A surface rich in aromatic rings sets a double problem for a binder. The rings and their aliphatic neighbours reward greasy contact, yet the same surface exposes polar groups and stretches of backbone that need hydrogen-bonding partners. The target here is a flavodoxin from Bacillota, one of a family of small proteins that carry electrons using a bound flavin. Its site combines tyrosines, tryptophans and valines with glycine-containing loops and an acidic residue, Asp42. The binder is a nanobody, which reaches the site through its three variable loops, CDR1, CDR2 and CDR3. Every structure and binding effect described here is computed; none has been measured in a laboratory.

Target sequence: MKLICYYSYTGNTRALAYKIKEKYGYDICEIKPATPYSDDYDKVVNDAQEEVNMNYQPEIQDLGVNIYDYDTIILMTPVWWYTVASPVNTFLHKYDLKGKTIIPVATNGGWLGHTFEDIERISGANVKEVLSLKYNQDVLTEEDKFNDFLERIDD

Starting nanobody sequence: EVQLVESGGGLVQPGGSLRLSCTASGMTFDFELAGWYRQAPGNQRELAATIDYRGSTNYADSVKGRFTISRDKNTVYLQMNSLKPEDTAVYYCHLRVEPLGSSTRDYWGQGTQVTVSS

Co-folded model of the target and the binder:
């Protein structure tokens, strides 16, 4: 049983999450920081750098689902400074994900850094079917790659 | 703010060697692509060498076999051997980073002068 679990700052990752939900009807939850990030993109660039460097775990809101009801998590995150976004870092530390399958999807501008390695290391889960999706601002440049993933994720 | 600091430039005779270094302040030294560009008086800035986060390198034809780009944890280097007067230029360090997963940013150093005098 699959759960879509995503964080999005600019909306790119959210849009992809809802395309998967629209096609397959999986349950979906948003990872929401308790304190929203600023609308000032340049401020968040700097704040996120500091957070990633400190391995910071911002408080997140209740997911609204019981994560333990699902054996597979489609975990979707933008890449922040070459790893998961800080709210996703909190998610990975907060829940016991050992024994689950994680299908990570990372939205990025051209480089993933250690994002998938960090997801595997922190979660202890079985990481499978990793997907990197390159954006130029709000434009997905790898639509074929996403469409191929979308066709195969449910078998 | 990220600032790049180059060092290692100077005056050298033809056939000599120099090693340029580039360090970043204000960030972890993680990058999509790092590079060295050069600009001679009256010319456009041109690529000399790049290295990506995997260690894959690329060189301008004019420097292949003479220049080597490399990195360690906190520094990007350009080893320049068999220098020629044509290599005289200001050399700029460049980093391309991806802060938030949707666009890249480019950071440039202030430049370091390399002069090869015959």
């Amino acid at each position: 049983m699959k759960l879509i679990c995503y964080y999005s700052y600019t909306g790119n990752t959210r849009a992809l999450a809802y395309k998967i939900k629209e096609k397959y009807g999986y349950d979906i939850c948003e990872i929401k920081p308790a304190t929203p990030y600023s609308d000032d993109y340049d401020k968040v660039v700097n704040d996120a750098q500091e957070e990633v460097n400190m391995n910071y775990q911002p408080e997140i809101q209740d997911l609204g689902v019981n994560i333990y009801d699902y054996d597979t998590i489609i975990l979707m995150t933008p890449v922040w400074w070459y790893t998961v976004a800080s709210p996703v870092n909190t998610f990975l530390h907060k829940y016991d994900l050992k024994g689950k399958t994680i299908i990570p999807v990372a939205t990025n501008g051209g480089w993933l850094g250690h994002t998938f390695e960090d997801i595997e290391r922190i979660s202890g889960a079985n990481v499978k079917e990793v997907l990197s999706l390159k954006y130029n601002q709000d434009v997905l440049t790898e639509e074929d790659k996403f469409n191929d993933f979308l066709e195969r994720i449910d078998d | 703010e990220v600032q790049l600091v180059e060092s290692g430039g100077g005056l050298v005779q033809p056939g000599g060697s120099l090693r340029l270094s580039c360090t970043a302040s204000g960030m972890t030294f993680d990058f999509e692509l790092a590079g060295w560009y050069r600009q001679a008086p009256g010319n456009q800035r041109e690529l000399a060498a790049t290295i990506d986060y995997r260690g894959s390198t690329n060189y301008a034809d004019s420097v292949k076999g003479r220049f080597t780009i490399s990195r360690d944890k906190n520094t990007v280097y350009l080893q320049m051997n068999s220098l020629k007067p044509e290599d005289t230029a200001v050399y700029y360090c460049h980093l391309r980073v991806e802060p938030l997963g949707s666009s890249t940013r480019d950071y440039w150093g202030q430049g370091t002068q390399v002069t090869v005098s015959s």

Residues are numbered sequentially along each chain, not by an antibody scheme. In the starting model, the binder's CDR3 supplies most of the contacts, with Leu100 among the target's Tyr9, Tyr41, Val44, Val45 and Trp80. CDR1 and CDR2 approach the target's Tyr82 and Trp111. This starting design is the first running best, and each mutant is compared with the running best of its moment.

The binding call for p.Ser56Gly + p.Glu98Ser + p.Leu100Phe against the target is a predicted loss, so the starting design stays the running best. Ser56, in CDR2, has no steady target contact to lose. In CDR3, Glu98 hydrogen-bonds through its side chain to the backbone of the target's Gly109, Gly110 and Trp111, while Leu100 sits in the greasy patch. The mutant's modelled pose is too uncertain to show new contacts. Phenylalanine is bulkier than leucine and may fit the patch less well, but the three replacements arrive together and the loss cannot be assigned to any one.

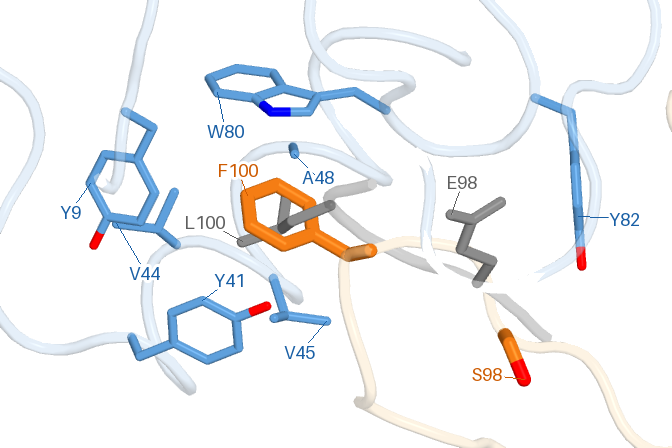
Close-up of p.Leu100Phe and p.Glu98Ser, with the old side chains in gray, the new ones in orange and target residues including Tyr41, Val45, Trp80 and Tyr82 in blue. Only one of the repeated predictions is pictured each time, with dashes for its possible hydrogen bonds; the text goes by what most predictions agree on, which may be fewer bonds.

With p.Leu100Thr applied to the starting design, binding to the target is presumably reduced, and the running best is unchanged. This single replacement isolates the CDR3 position. Leucine packs against the target's Tyr9, Tyr41, Val44, Val45 and Trp80; where threonine settles cannot be read reliably from the model. Threonine is smaller and carries a hydroxyl, so it probably gives this greasy patch less to hold.

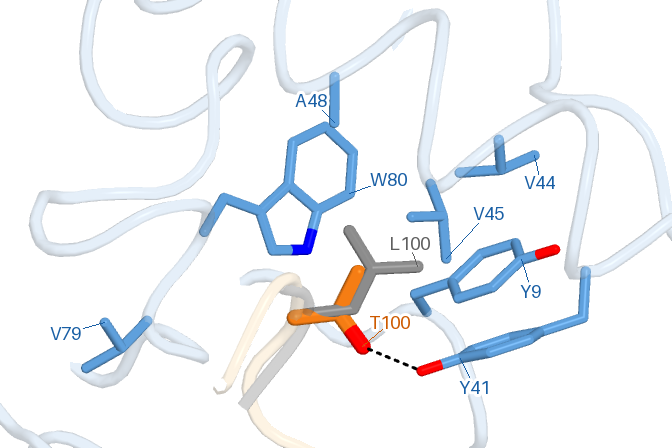
Close-up of p.Leu100Thr, with the target's Tyr9, Tyr41, Val44, Val45 and Trp80 among the residues drawn.

In the presence of p.Phe31Leu + p.Tyr53Phe + p.Ser102Gly, binding to the target appears diminished in the prediction, and the starting design is kept. Phe31 in CDR1 only grazes the target's Tyr82 and Trp111, whereas Tyr53 in CDR2 packs firmly on Trp111. Ser102 in CDR3 hydrogen-bonds with Tyr41, and its backbone pairs with that of Gln137. Glycine has no side chain to renew the Tyr41 bond, which may contribute to the loss. The new pose is unreliable, however, and the three effects cannot be separated.

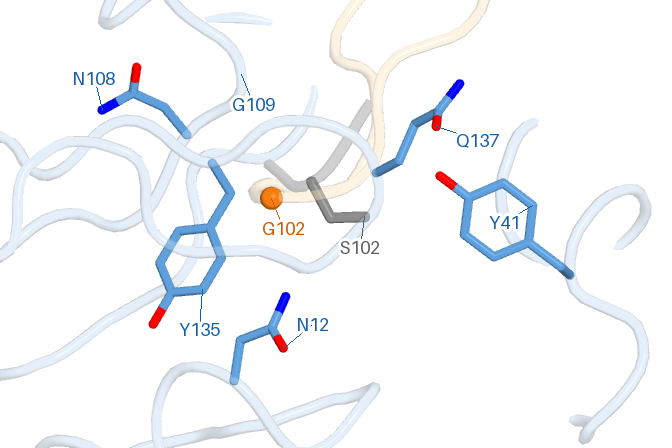
Close-up of p.Ser102Gly, with the target's Tyr41, Asn108, Gly109 and Gln137 among the residues drawn.

The replacement p.Leu100Asn is predicted to weaken binding to the target, so the running best does not move. In CDR3, the leucine it removes has only greasy packing with the target's two tyrosines, two valines and Trp80, and no side-chain hydrogen bond. Asparagine is about as large as leucine but strongly polar. Burying its amide against these residues is likely to be costly, although no dependable pose shows what it actually touches.

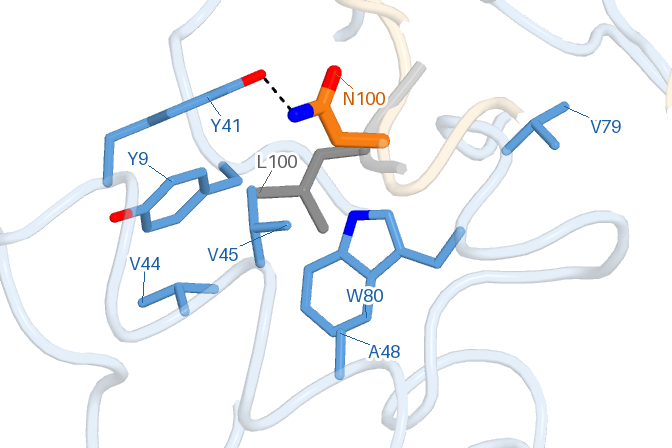
Close-up of p.Leu100Asn, with the target's Tyr9, Tyr41, Val44, Val45 and Trp80 among the residues drawn.

p.Leu100Tyr is expected to weaken binding, and the starting design remains the reference. Here CDR3 trades leucine for a large aromatic ring with a hydroxyl. An aromatic side chain might seem at home near the target's Tyr9, Tyr41 and Trp80, but the prediction does not reward it. Tyrosine's greater size is a plausible reason, since leucine already packs against five target residues. That remains an inference, because the mutant's own contacts are not resolved with any certainty.

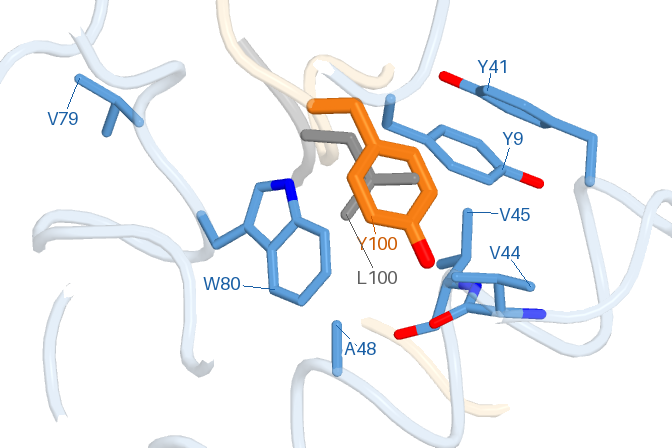
Close-up of p.Leu100Tyr, with the target's Tyr9, Tyr41, Val44, Val45 and Trp80 among the residues drawn.

The binding call for p.Glu32Asp against the target is a predicted gain, and this mutant becomes the running best. In CDR1, Glu32 merely packs on the target's Trp111. Asp32 makes a richer set of contacts: its backbone and side chain both hydrogen-bond with Tyr82, its side chain also bonds to the backbone of Trp111, and it packs on Gly110. A bond between the binder's Thr28 and the target's Asn53 disappears. Aspartate keeps the negative charge on a shorter side chain, which seems to suit this spot better.

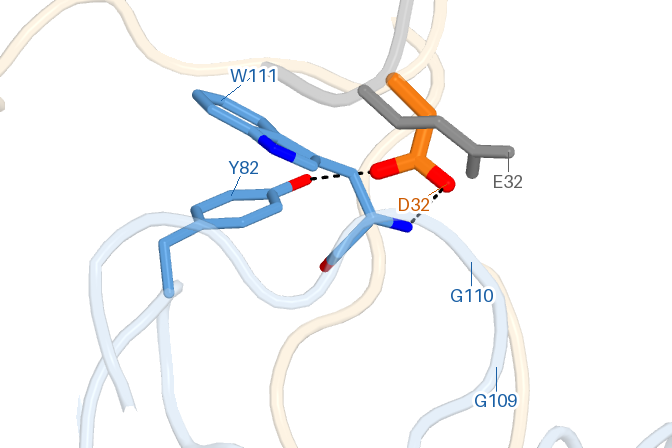
Close-up of p.Glu32Asp beside the target's Tyr82, Gly109, Gly110 and Trp111.

With p.Tyr107Phe applied to the Asp32 design, binding to the target is presumably reduced, so that design stays the running best. Tyr107 lies late in CDR3 and only brushes the target's Val45 and Trp81; Phe107 has no steady contact at all. Other binder residues lose contacts too: Asp30 its packing on Tyr82, Asp32 its bond to the backbone of Trp111, and Ser102 its bond with Tyr41. The replacement removes just a hydroxyl, so that polar group probably matters, perhaps by supporting the binder's own loops.

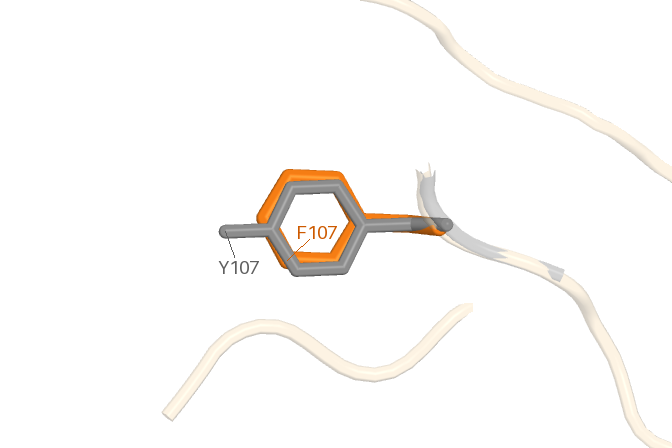
Close-up of p.Tyr107Phe, with the old binder laid onto the new pose and no target residue close enough to be drawn.

In the presence of p.Leu100Ile, binding to the target appears greatly diminished in the prediction, and the running best is retained. Isoleucine is as greasy as leucine and has the same number of atoms, so neither polarity nor bulk accounts for this result. What differs is the branching of the side chain. The CDR3 position among Tyr9, Tyr41, Val44, Val45 and Trp80 therefore seems to depend on shape as well as greasiness, though the mutant's pose is too doubtful to show the misfit directly.

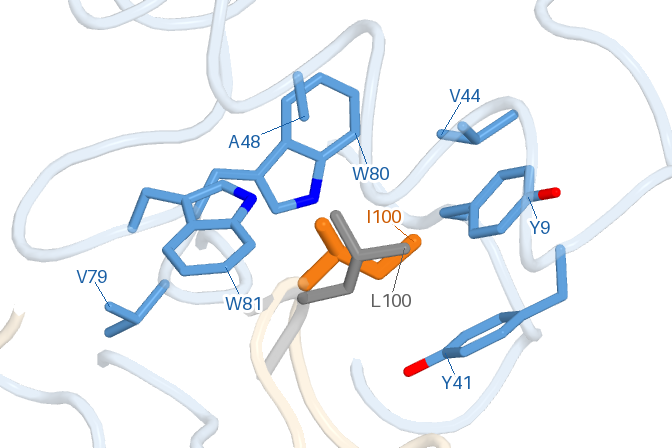
Close-up of p.Leu100Ile, with the target's Tyr9, Tyr41, Val44, Trp80 and Trp81 among the residues drawn.

The replacement p.Leu100Lys is predicted to weaken binding to the target severely, leaving the Asp32 design in place. Lysine brings a long side chain with a positive charge into the CDR3 position where leucine packs on tyrosines, valines and a tryptophan. Placing a charge against such greasy surroundings is probably unfavourable. The model gives no firm position for the lysine, so whether it finds a polar partner remains unknown.

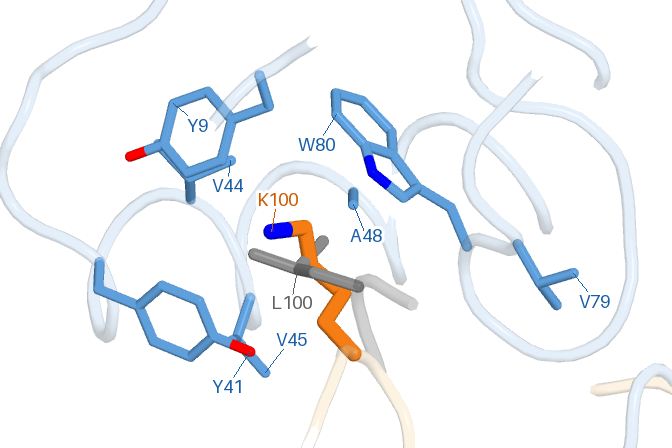
Close-up of p.Leu100Lys, with the target's Tyr9, Tyr41, Val44, Val45 and Trp80 among the residues drawn.

p.Gly101Pro + p.Ser102Thr + p.Arg105Phe is expected to weaken binding strongly, and the running best stands. All three residues are in CDR3. Gly101 pairs backbone to backbone with the target's Val79, Ser102 does the same with Gln137 while also bonding with Tyr41, and Arg105 packs on Tyr41 and forms a salt bridge with Asp42. Phenylalanine has no charge with which to keep that salt bridge, a likely part of the damage. Without a reliable pose or single replacements, the shares stay unknown.

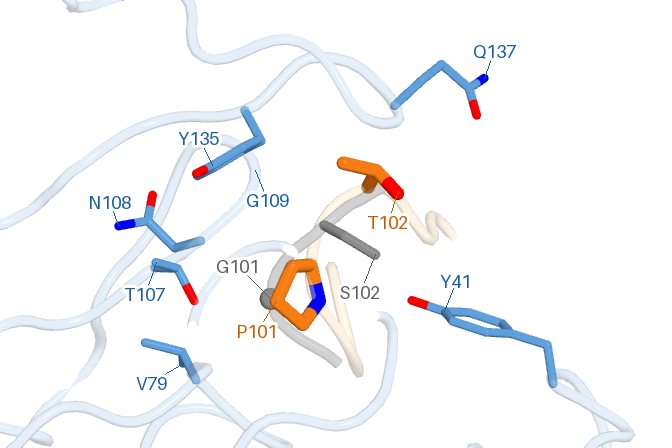
Close-up of p.Gly101Pro and p.Ser102Thr, with the target's Tyr41, Val79, Asn108 and Gln137 among the residues drawn.

The binding call for p.Arg96Lys + p.Ser102Gln + p.Ser103Thr against the target is a predicted gain, and the mutant, which also carries Asp32, becomes the running best. Within CDR3, residue 96 grazes the target's Tyr82 before and after. Both serines give up hydrogen bonds with Tyr41. Gln102 instead bonds with Thr10, packs on Thr10 and Gln137, and keeps the backbone pairing with Gln137; Thr103 only skims Gly109, Asn136 and Gln137. Glutamine's longer polar side chain may help here, but the gain belongs to the trio.

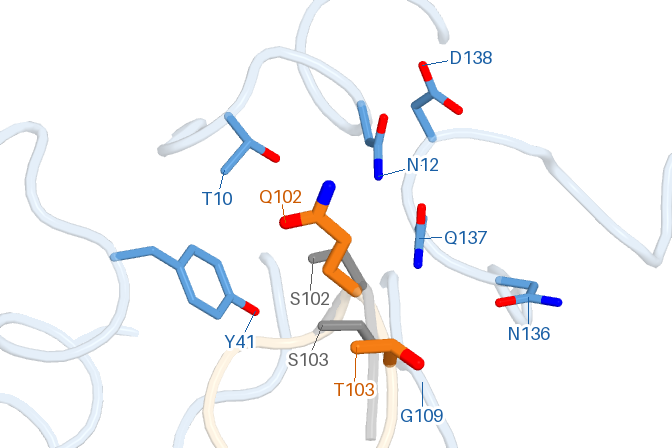
Close-up of p.Ser102Gln and p.Ser103Thr, with the target's Thr10, Tyr41, Asn136 and Gln137 among the residues drawn.

With p.Asp32Glu applied, binding to the target is presumably much reduced, and the running best keeps its aspartate. This replacement restores the original CDR1 residue within the improved design. Asp32 hydrogen-bonds with the target's Tyr82 through both backbone and side chain, bonds to the backbone of Trp111, and packs on Gly110 and Trp111. Glu32 merely skims Tyr82 and Trp111, and the binder's Arg105 loses its packing on Tyr41. The charge is unchanged, so the extra length of glutamate is the likely problem.

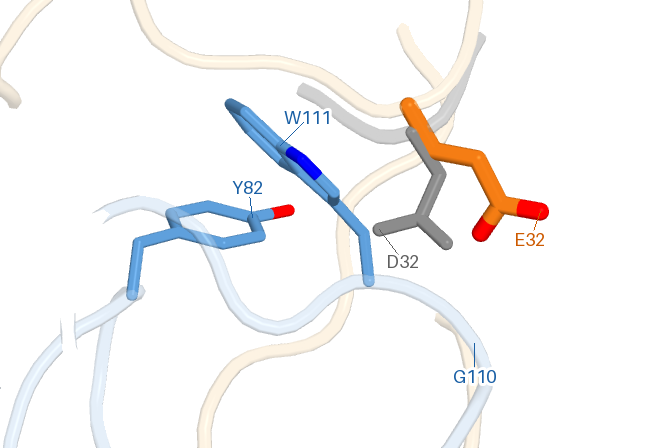
Close-up of p.Asp32Glu beside the target's Tyr82, Gly110 and Trp111.

In the presence of p.Asp30Asn, binding to the target appears diminished in the prediction, so Asp30 remains in the running best. Asn30, also in CDR1, packs on the target's Tyr82 and Trp111, whereas Asp30 packs on Tyr82 alone. The direct contacts thus do not explain the loss. Nearby, Asp32 loses its packing on Trp111 and Glu98 its packing on Tyr82 and Asn108, while Gly101 gains a backbone pairing with Gly109. The two side chains are close in size, so the lost negative charge may matter, though no charged partner is seen.

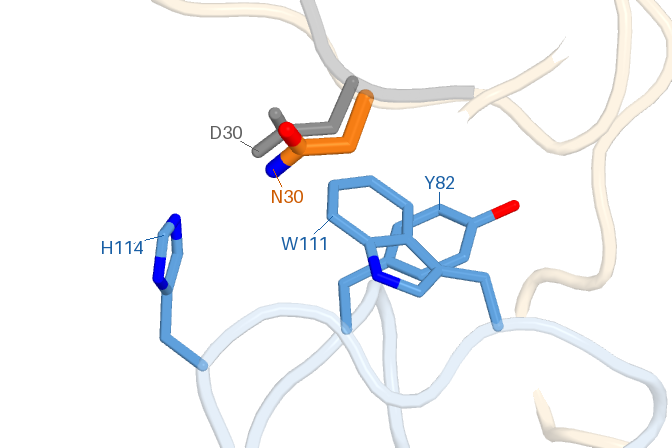
Close-up of p.Asp30Asn beside the target's Tyr82, Trp111 and His114.

The combined replacement p.Asp30Val + p.Tyr53Arg + p.Pro99Ile is predicted to weaken binding to the target greatly, and the running best is unchanged. Asp30 in CDR1 packs on Tyr82, and Tyr53 in CDR2 packs on Trp111. In CDR3, Pro99 packs on Val45 and Trp81 and pairs with Trp81 through its backbone. Swapping tyrosine for arginine removes an aromatic ring from beside Trp111, one plausible source of trouble. The pose is not dependable, and the trio gives no way to divide the blame.

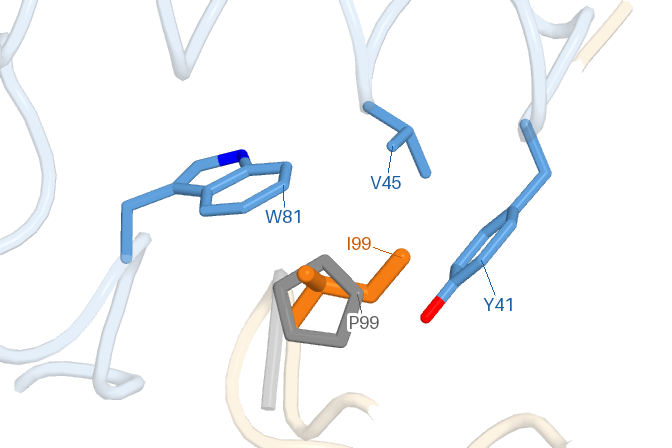
Close-up of p.Pro99Ile beside the target's Tyr41, Val45 and Trp81.

p.Glu98Ser is expected to improve binding, and this mutant becomes the running best. In CDR3, Glu98 packs on the target's Val79, Tyr82, Asn108 and Gly109, and its side chain bonds to the backbone of Gly109. Ser98 packs only on Gly109, but its side chain bonds to the backbone of Gly110 and its own backbone keeps the bond to Tyr82. Arg105 shifts its packing from Tyr41 to Val45. A small polar side chain seems sufficient here, yet the contact changes alone do not explain why it is better.

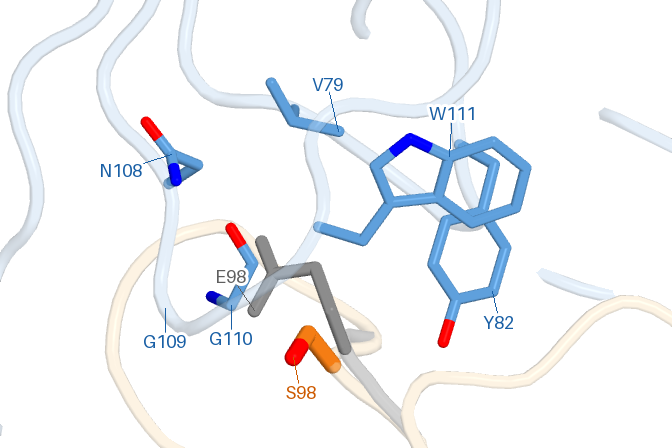
Close-up of p.Glu98Ser, with the target's Tyr82, Asn108, Gly109 and Gly110 among the residues drawn.

This mutant is the overall best. It carries p.Glu32Asp + p.Arg96Lys + p.Glu98Ser + p.Ser102Gln + p.Ser103Thr, and its binding is predicted to be far better than that of the starting design, with moderate confidence in the modelled interface.

Final nanobody sequence: EVQLVESGGGLVQPGGSLRLSCTASGMTFDFDLAGWYRQAPGNQRELAATIDYRGSTNYADSVKGRFTISRDKNTVYLQMNSLKPEDTAVYYCHLKVSPLGQTTRDYWGQGTQVTVSS

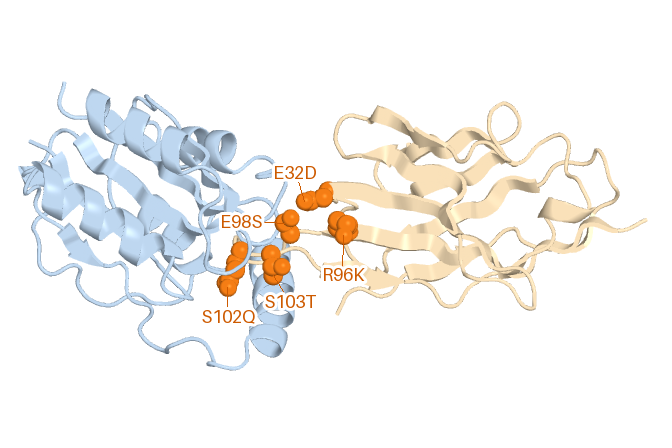
The whole final complex, with the target in pale blue, the binder in pale orange and the side chains that differ from the start as orange spheres.

What this target wants, as far as the predictions go, is a greasy anchor surrounded by well-placed polar groups. Binder position 100 favors leucine, facing Tyr9, Tyr41, Val44, Val45 and Trp80. Threonine, asparagine, tyrosine, isoleucine and lysine all lose when tried alone, and phenylalanine loses in company, so polar, charged, larger or differently branched side chains are best avoided. Position 32 favors aspartate over the longer glutamate in both directions of the swap, because aspartate reaches Tyr82 and the backbone of Trp111. Position 30 also favors aspartate over asparagine, for reasons the contacts leave open.

At position 98, a small polar serine is favored in the improved design; its earlier loss came alongside two other replacements. Glutamine at 102 offers useful contacts with Thr10 and Gln137, but its benefit is known only together with Lys96 and Thr103. Tyr107 is worth keeping for its hydroxyl, despite its faint contact with the target. Keeping Tyr53 against Trp111, Pro99 against Val45 and Trp81, Gly101 for its backbone pairing and Arg105 for its salt bridge with Asp42 is the cautious choice. Their replacements were predicted to lose only in combinations, so the evidence for each alone is weaker.